# Side-chain replacements in a nanobody designed against an archaeal Mrr domain protein

Target, an archaeal type IV restriction endonuclease Mrr domain-containing protein (possibly a single domain of it): MVKLRNMKRDPALMAENVLKGVELEDRIASVARENGFIVKVRWWNVDVVLIRGDTGFVVECKNYELSKGEQRKAIRQLRKNFERMLPMLCEKFNVKQKNVVPVLVANGFSYNSKYVLQFKPEEFINFLKSLGEKVF

Starting binder, a 119-residue nanobody: EVQLVESGGGLVQPGGSLRLSCAASGRTSNIQLGGWFRQAPGQEREFVALIFYINDATDYSDSAKGRFTISRDNAKNTVYLQMNSLKPEDTGVYFCAALVAGRPSEFYWGQGTQVTVSS

In silico complex, binder last:
Amino acid sequence: MVKLRNMKRDPALMAENVLKGVELEDRIASVARENGFIVKVRWWNVDVVLIRGDTGFVVECKNYELSKGEQRKAIRQLRKNFERMLPMLCEKFNVKQKNVVPVLVANGFSYNSKYVLQFKPEEFINFLKSLGEKVF
Amino acid sequence: EVQLVESGGGLVQPGGSLRLSCAASGRTSNIQLGGWFRQAPGQEREFVALIFYINDATDYSDSAKGRFTISRDNAKNTVYLQMNSLKPEDTGVYFCAALVAGRPSEFYWGQGTQVTVSS
């Protein structure tokens, strides 16, 4: 695979990636709501929060392939948001702190993480559907 | 590549208990989560329970919550489902699942173990 330019420094590509990120967040939210999750989108600087029972998912979304450096930065941001969100989730939604799961959704990854779950967008969407209870 | 083998199924009376085991073998170091699904005859496979390897978080279907407990023993590469207060509606084939990190990440499934709850 050949990179034709440095996407990190191109303002037009950065703006496009932000718009694609919002679209991805909204798509995940729509599928999750259809499958019985309580959903918060772009809430307290977290891209997506999903809640079912006493379990929560704190989701960071990147609608592009991650280089090694980009992936390291995304995981650091997700872990920071995760730690900040824990007390709020427990207080507001009766989520147990031990049952909160950090998730990174992106179009590609440079390495496997022991600290967060990693999914491509369609993998995560299919995962949510497999857990879902139909909402009438 | 990961292989999953379920055991512990059987016939039990209503109100009874069973403990299912799912032994993983092969390249198990990349397993991100383990879980249990079940299928009754003529029905779609349905979610029962998950355990997330990154922090041992758990998630249960409404029908399982309060009666079933998922756990794991990392040293044995085994995931368990303790099923208490069993009802006839719990009858079905129980499948172990594992999500293995990769490019793409893939679910692996066992062959299933039969659970029958009947008087």

The site centred on target strand residues F57, V101, L117 and F119 and helix residues F127 and L131, with charged R52, D54 and E123 around them. The binder met it with all three CDR loops and part of its framework. Numbering is sequential along each chain, not an antibody scheme.

All complex structures and binding effects were computed, not measured. Each variant was built on the best design so far, the incumbent, and compared with it.

## N55G

Binder N55, in CDR2, hydrogen-bonded to the backbone of target V100. With N55G, predicted affinity fell, and the starting design remained the incumbent. Glycine only grazed target K98, while binder I54 lost target P102 and binder R103 lost its bond to the target F109 backbone. Removing the side chain probably released an anchor for the loop.

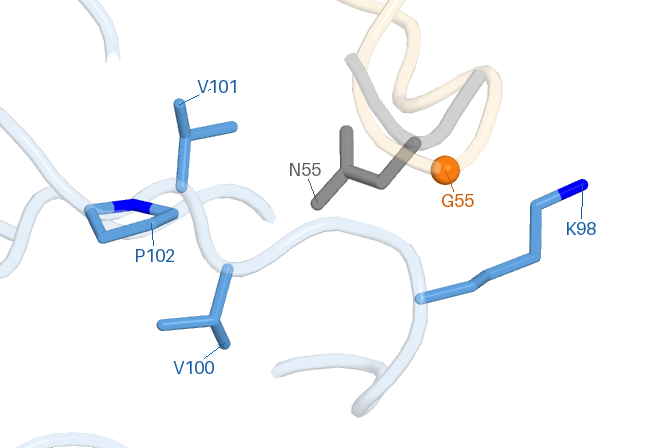
N55G near target K98 and V100, with the old side chain gray, the new one orange and target residues blue. In every panel, a dashed line is a polar contact in that particular model; only those that persist from model to model count as bonds in the text.

## L50N

Binder L50, in CDR2, lay against target F127 and L131. The computed outcome of L50N was strongly negative for binding, and it was discarded. No reliable pose emerged. Asparagine is close to leucine in size, but its amide would probably shed water here without finding a hydrogen-bond partner.

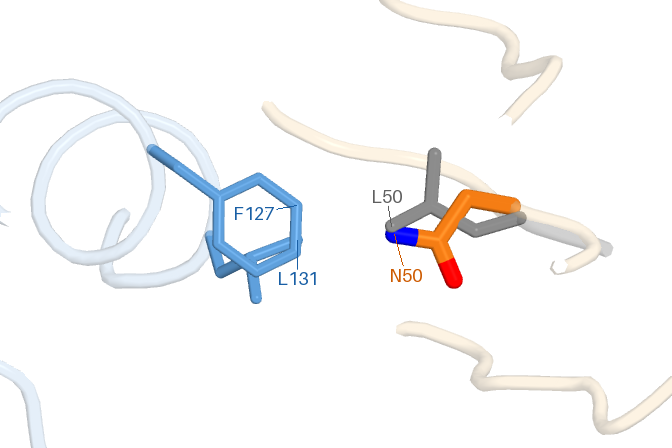
L50N beside target F127 and L131.

## I54V

Binder I54, in CDR2, contacted target P102, V116 and L117. Next to the incumbent, the I54V variant was predicted to bind better, and it took over. Valine kept those contacts and added target Y115, while binder Q32 gained a hydrogen bond to the target Q118 backbone. The shorter side chain may have let the loops settle differently in this background.

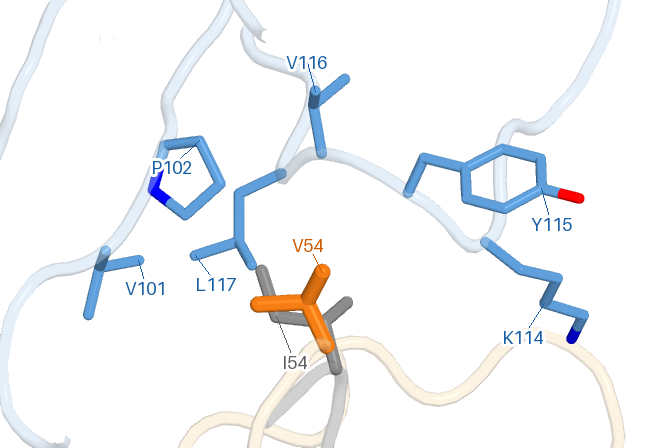
I54V among target P102, Y115, V116 and L117.

## F52R

Binder F52, in CDR2, sat among target F57, V101, L117 and F127. With F52R, the modelled binder appeared to bind much less tightly, and the incumbent stayed. The complex could not be placed with confidence, plausibly because a charged guanidinium group is costly to bury among nonpolar side chains.

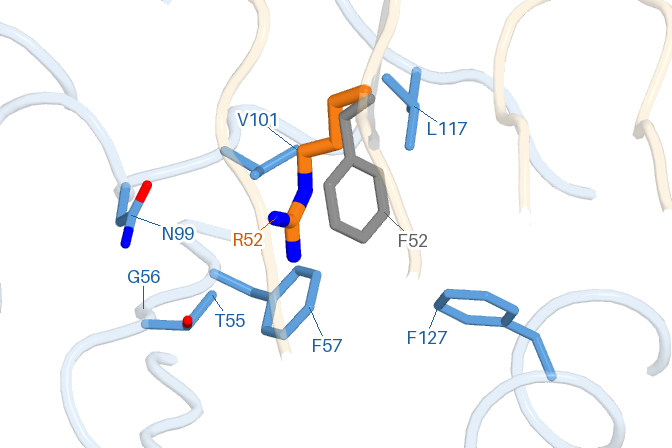
F52R superposed on the earlier pose, with target F57, V101, L117 and F127.

## F52Y

Tyrosine was next tried in place of the same phenylalanine, within its hydrophobic cluster. Predicted affinity improved over the incumbent, and F52Y was carried forward. Tyrosine retained target F57, V101, L117 and F127, although binder L50 lost target L131. The ring evidently still fitted, but no hydrogen bond from the hydroxyl was seen, and the contacts did not explain the gain.

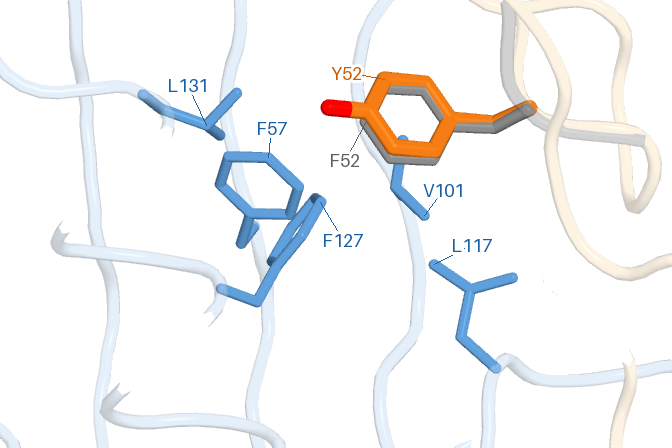
F52Y among target F57, V101, L117 and F127.

## Y52M

Binder Y52 now filled the space between target F57, V101, L117 and F127. With Y52M, expected affinity dropped, so tyrosine was kept. Methionine no longer reached target F127, and binder F107 lost that residue too, although binder L50 regained target L131. A flexible nonpolar chain apparently spanned this cluster less well than an aromatic ring.

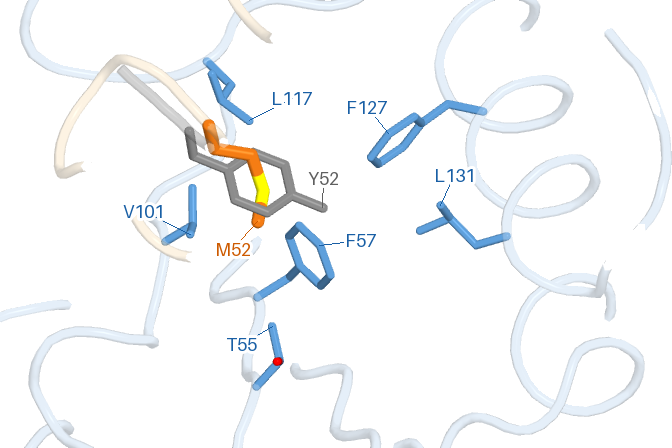
Y52M with target F57, V101, L117 and F127.

## L33V + P104T

Binder L33, in CDR1, rested on target F127, and binder P104, in CDR3, skimmed target E123. The computed outcome was positive for binding, and both replacements entered the incumbent.

Binder T104 packed against target E123 and hydrogen-bonded to it, which proline cannot do, while the backbone bond from binder S105 to that glutamate disappeared. Binder V33 only brushed target L117, but binder L99 now reached target F127, binder L50 reached target L131 and binder F47 reached target R52. Either the new bond or the repacking could have helped, and neither replacement was tested alone.

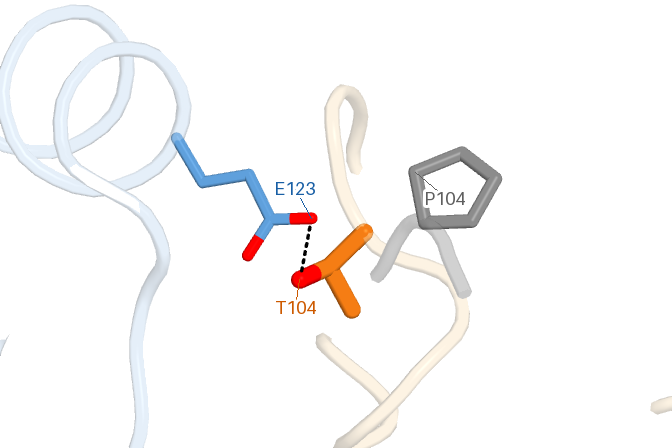
P104T beside target E123, with the earlier binder superposed on the new pose.

## V54W + A101H

Binder V54 touched target P102, Y115, V116 and L117, and binder A101, in CDR3, touched target N112. This variant was predicted to bind far worse than the incumbent and was dropped.

Tryptophan reached target F82 and V101 but left Y115 and V116, and histidine hydrogen-bonded to target N112 and Q118. Meanwhile, binder N55, T58 and T104 lost hydrogen bonds to target V100, N99 and E123, respectively. The added bulk at one or both positions probably displaced the loops, costing more than the new contacts supplied.

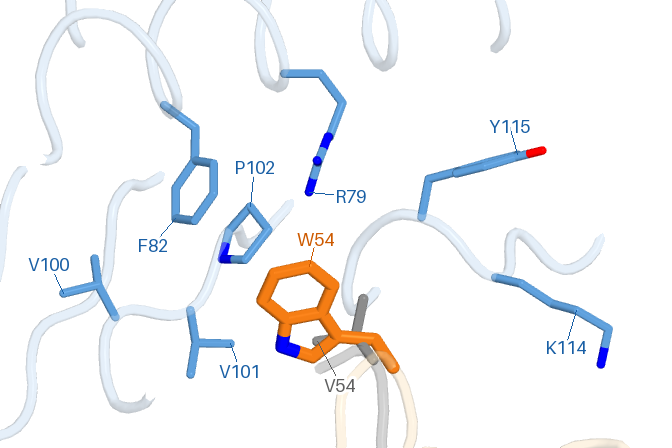
V54W near target F82, V101, P102 and Y115.

## V33N + A101R

Binder V33 lay at the edge of target L117, and binder A101 against target N112. With both replaced, the modelled binder appeared to hold the target far less tightly, and neither change was kept. No dependable pose was found. An amide beside the hydrophobic patch, a long charged chain in place of alanine, or both could have been responsible.

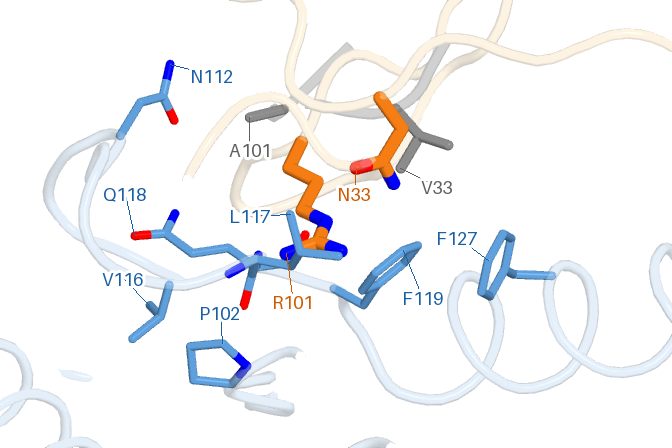
V33N + A101R superposed on the earlier pose, with target N112, L117, Q118 and F127.

## N30G + T104S

Binder N30, in CDR1, contacted target N112, and binder T104 hydrogen-bonded to target E123. Predicted affinity showed little departure from the incumbent, which was retained. Glycine and serine made only glancing contact with their partners, and the threonine's bond was gone. Unless the two effects cancelled, neither original contact was essential, which cautions against crediting the earlier gain to that bond alone.

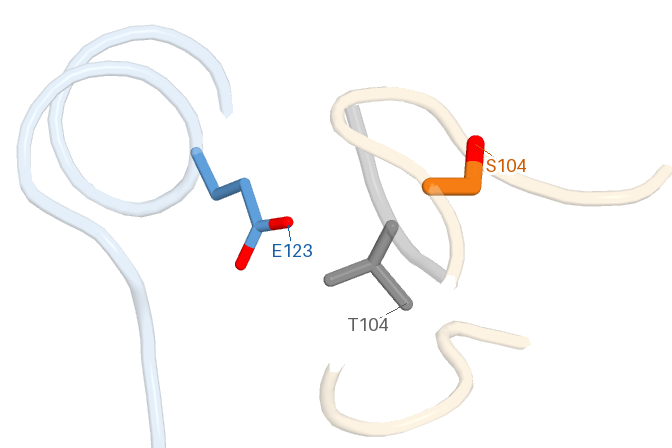
T104S beside target E123.

## V54I

This replacement restored the original isoleucine where binder V54 met target P102, Y115, V116 and L117. Predicted affinity stayed about where it was, and valine remained. Isoleucine kept the same partners and added target K114. Valine's earlier advantage therefore seemed to depend on the surrounding sequence, which had since changed at binder positions 33, 52 and 104.

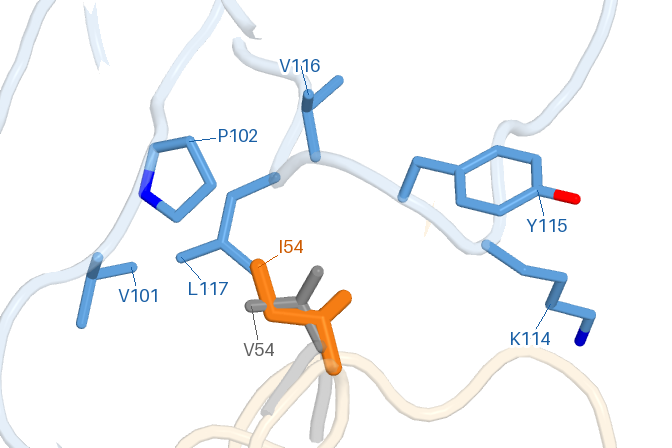
V54I among target P102, K114, Y115, V116 and L117.

## N55Q + T104Y

Binder N55 bonded to the target V100 backbone, and binder T104 to target E123. The computed outcome was negative for binding, leaving the incumbent in place.

Glutamine kept the V100 bond, added another to the target K98 backbone and contacted target F82. Tyrosine hardly met target E123, which bonded to binder S105 instead. The richer contacts did not account for the decline. A poorly accommodated tyrosine or the cost of ordering a longer amide might, but the two could not be separated.

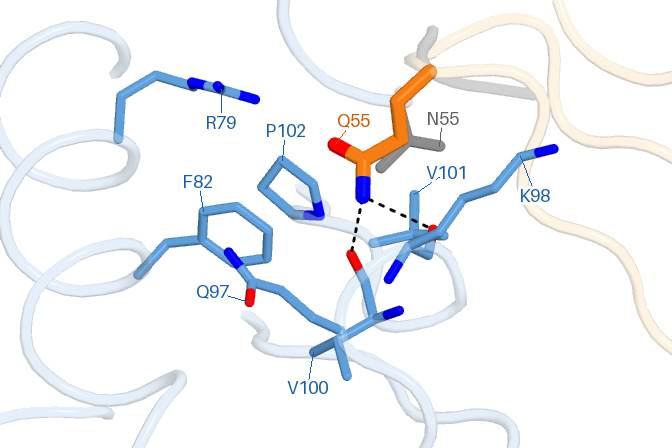
N55Q near target F82, K98 and V100.

## D59E + T104Y

Binder D59, in CDR2, formed a salt bridge with target R52 and touched target T55, while binder T104 engaged target E123. The variant was predicted to bind much worse than the incumbent and was set aside.

Glutamate kept the T55 contact but lost the salt bridge despite its unchanged charge. In the framework, binder F37 lost target S130, and binder F47 lost target R52 and L131. Tyrosine again ceded target E123 to binder S105. The larger decline than with N55Q + T104Y suggested that acid length mattered, although D59E was not isolated.

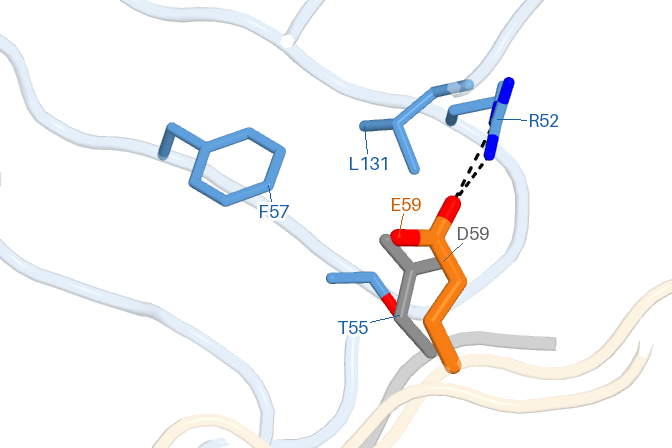
D59E near target R52, T55 and L131.

## T58L

Binder T58, in CDR2, hydrogen-bonded through its backbone to target T55 and N99, and through its side chain to N99. With T58L, the modelled binder appeared to bind about as tightly, and threonine was retained. The backbone bonds survived without the side-chain bond. Binder V54 lost target P102, while binder S105 gained contact with target E123. The main chain probably did most of the work here.

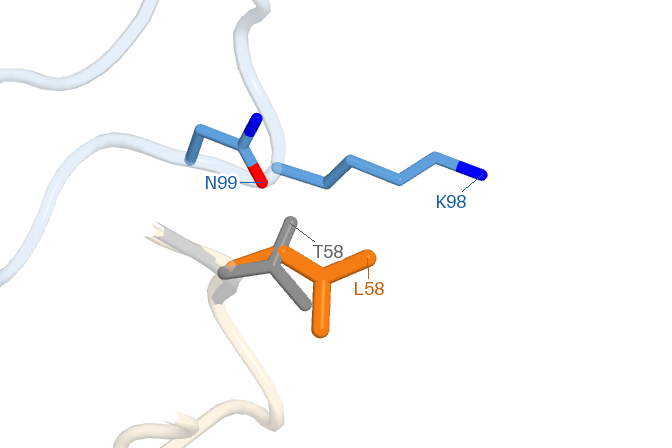
T58L beside target K98 and N99.

## V54I + T58N

Binder V54 lay on target P102 and Y115 to L117, and binder T58 bonded to target T55 and N99. Predicted affinity was essentially level with the incumbent, so neither replacement was adopted.

Isoleucine kept valine's partners. Asparagine preserved the backbone bonds and exchanged the side-chain bond to target N99 for one to target K98. Binder V33 and S105 settled against target L117 and E123, respectively. Both positions again seemed tolerant of these modest changes.

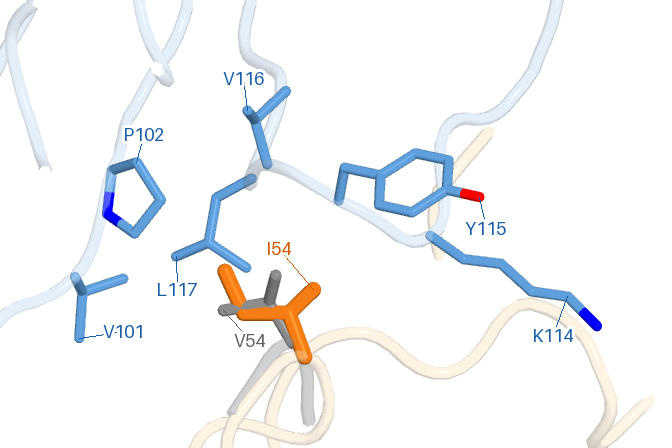
V54I among target P102, Y115, V116 and L117.

## The final design

The best design carried L33V + F52Y + I54V + P104T. It was predicted to bind far better than the start, with a confidently modelled interface.

Final sequence: EVQLVESGGGLVQPGGSLRLSCAASGRTSNIQVGGWFRQAPGQEREFVALIYYVNDATDYSDSAKGRFTISRDNAKNTVYLQMNSLKPEDTGVYFCAALVAGRTSEFYWGQGTQVTVSS

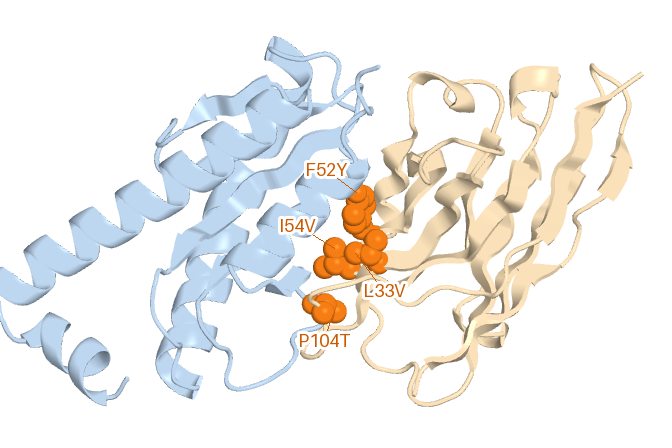
The final complex, with the target pale blue, the binder pale orange and side chains differing from the start as orange spheres.

## What the target wants from a binder

The predictions favored a hydrophobic centre built on CDR2. Binder position 52 suited an aromatic ring, preferably tyrosine, against target F57, V101, L117 and F127. Position 50 suited leucine against target F127 and L131, and position 54 suited valine or isoleucine. Binder F47, L99 and F107 extended this packing but were not varied.

Around that centre, the models favored keeping binder N55 bonded to the target V100 backbone and, less certainly, binder D59 paired with target R52. Position 58 contributed mainly backbone bonds and accepted threonine, leucine or asparagine. Paired replacements pointed tentatively to valine at 33, alanine at 101 and threonine or serine at 104.

The predictions disfavored asparagine at binder position 50, arginine or methionine at 52, and glycine at 55. Bulky residues at 54, 101 and 104, asparagine at 33, and longer side chains at 55 and 59 appeared only in unfavorable pairs, so each remains suspect without being individually implicated.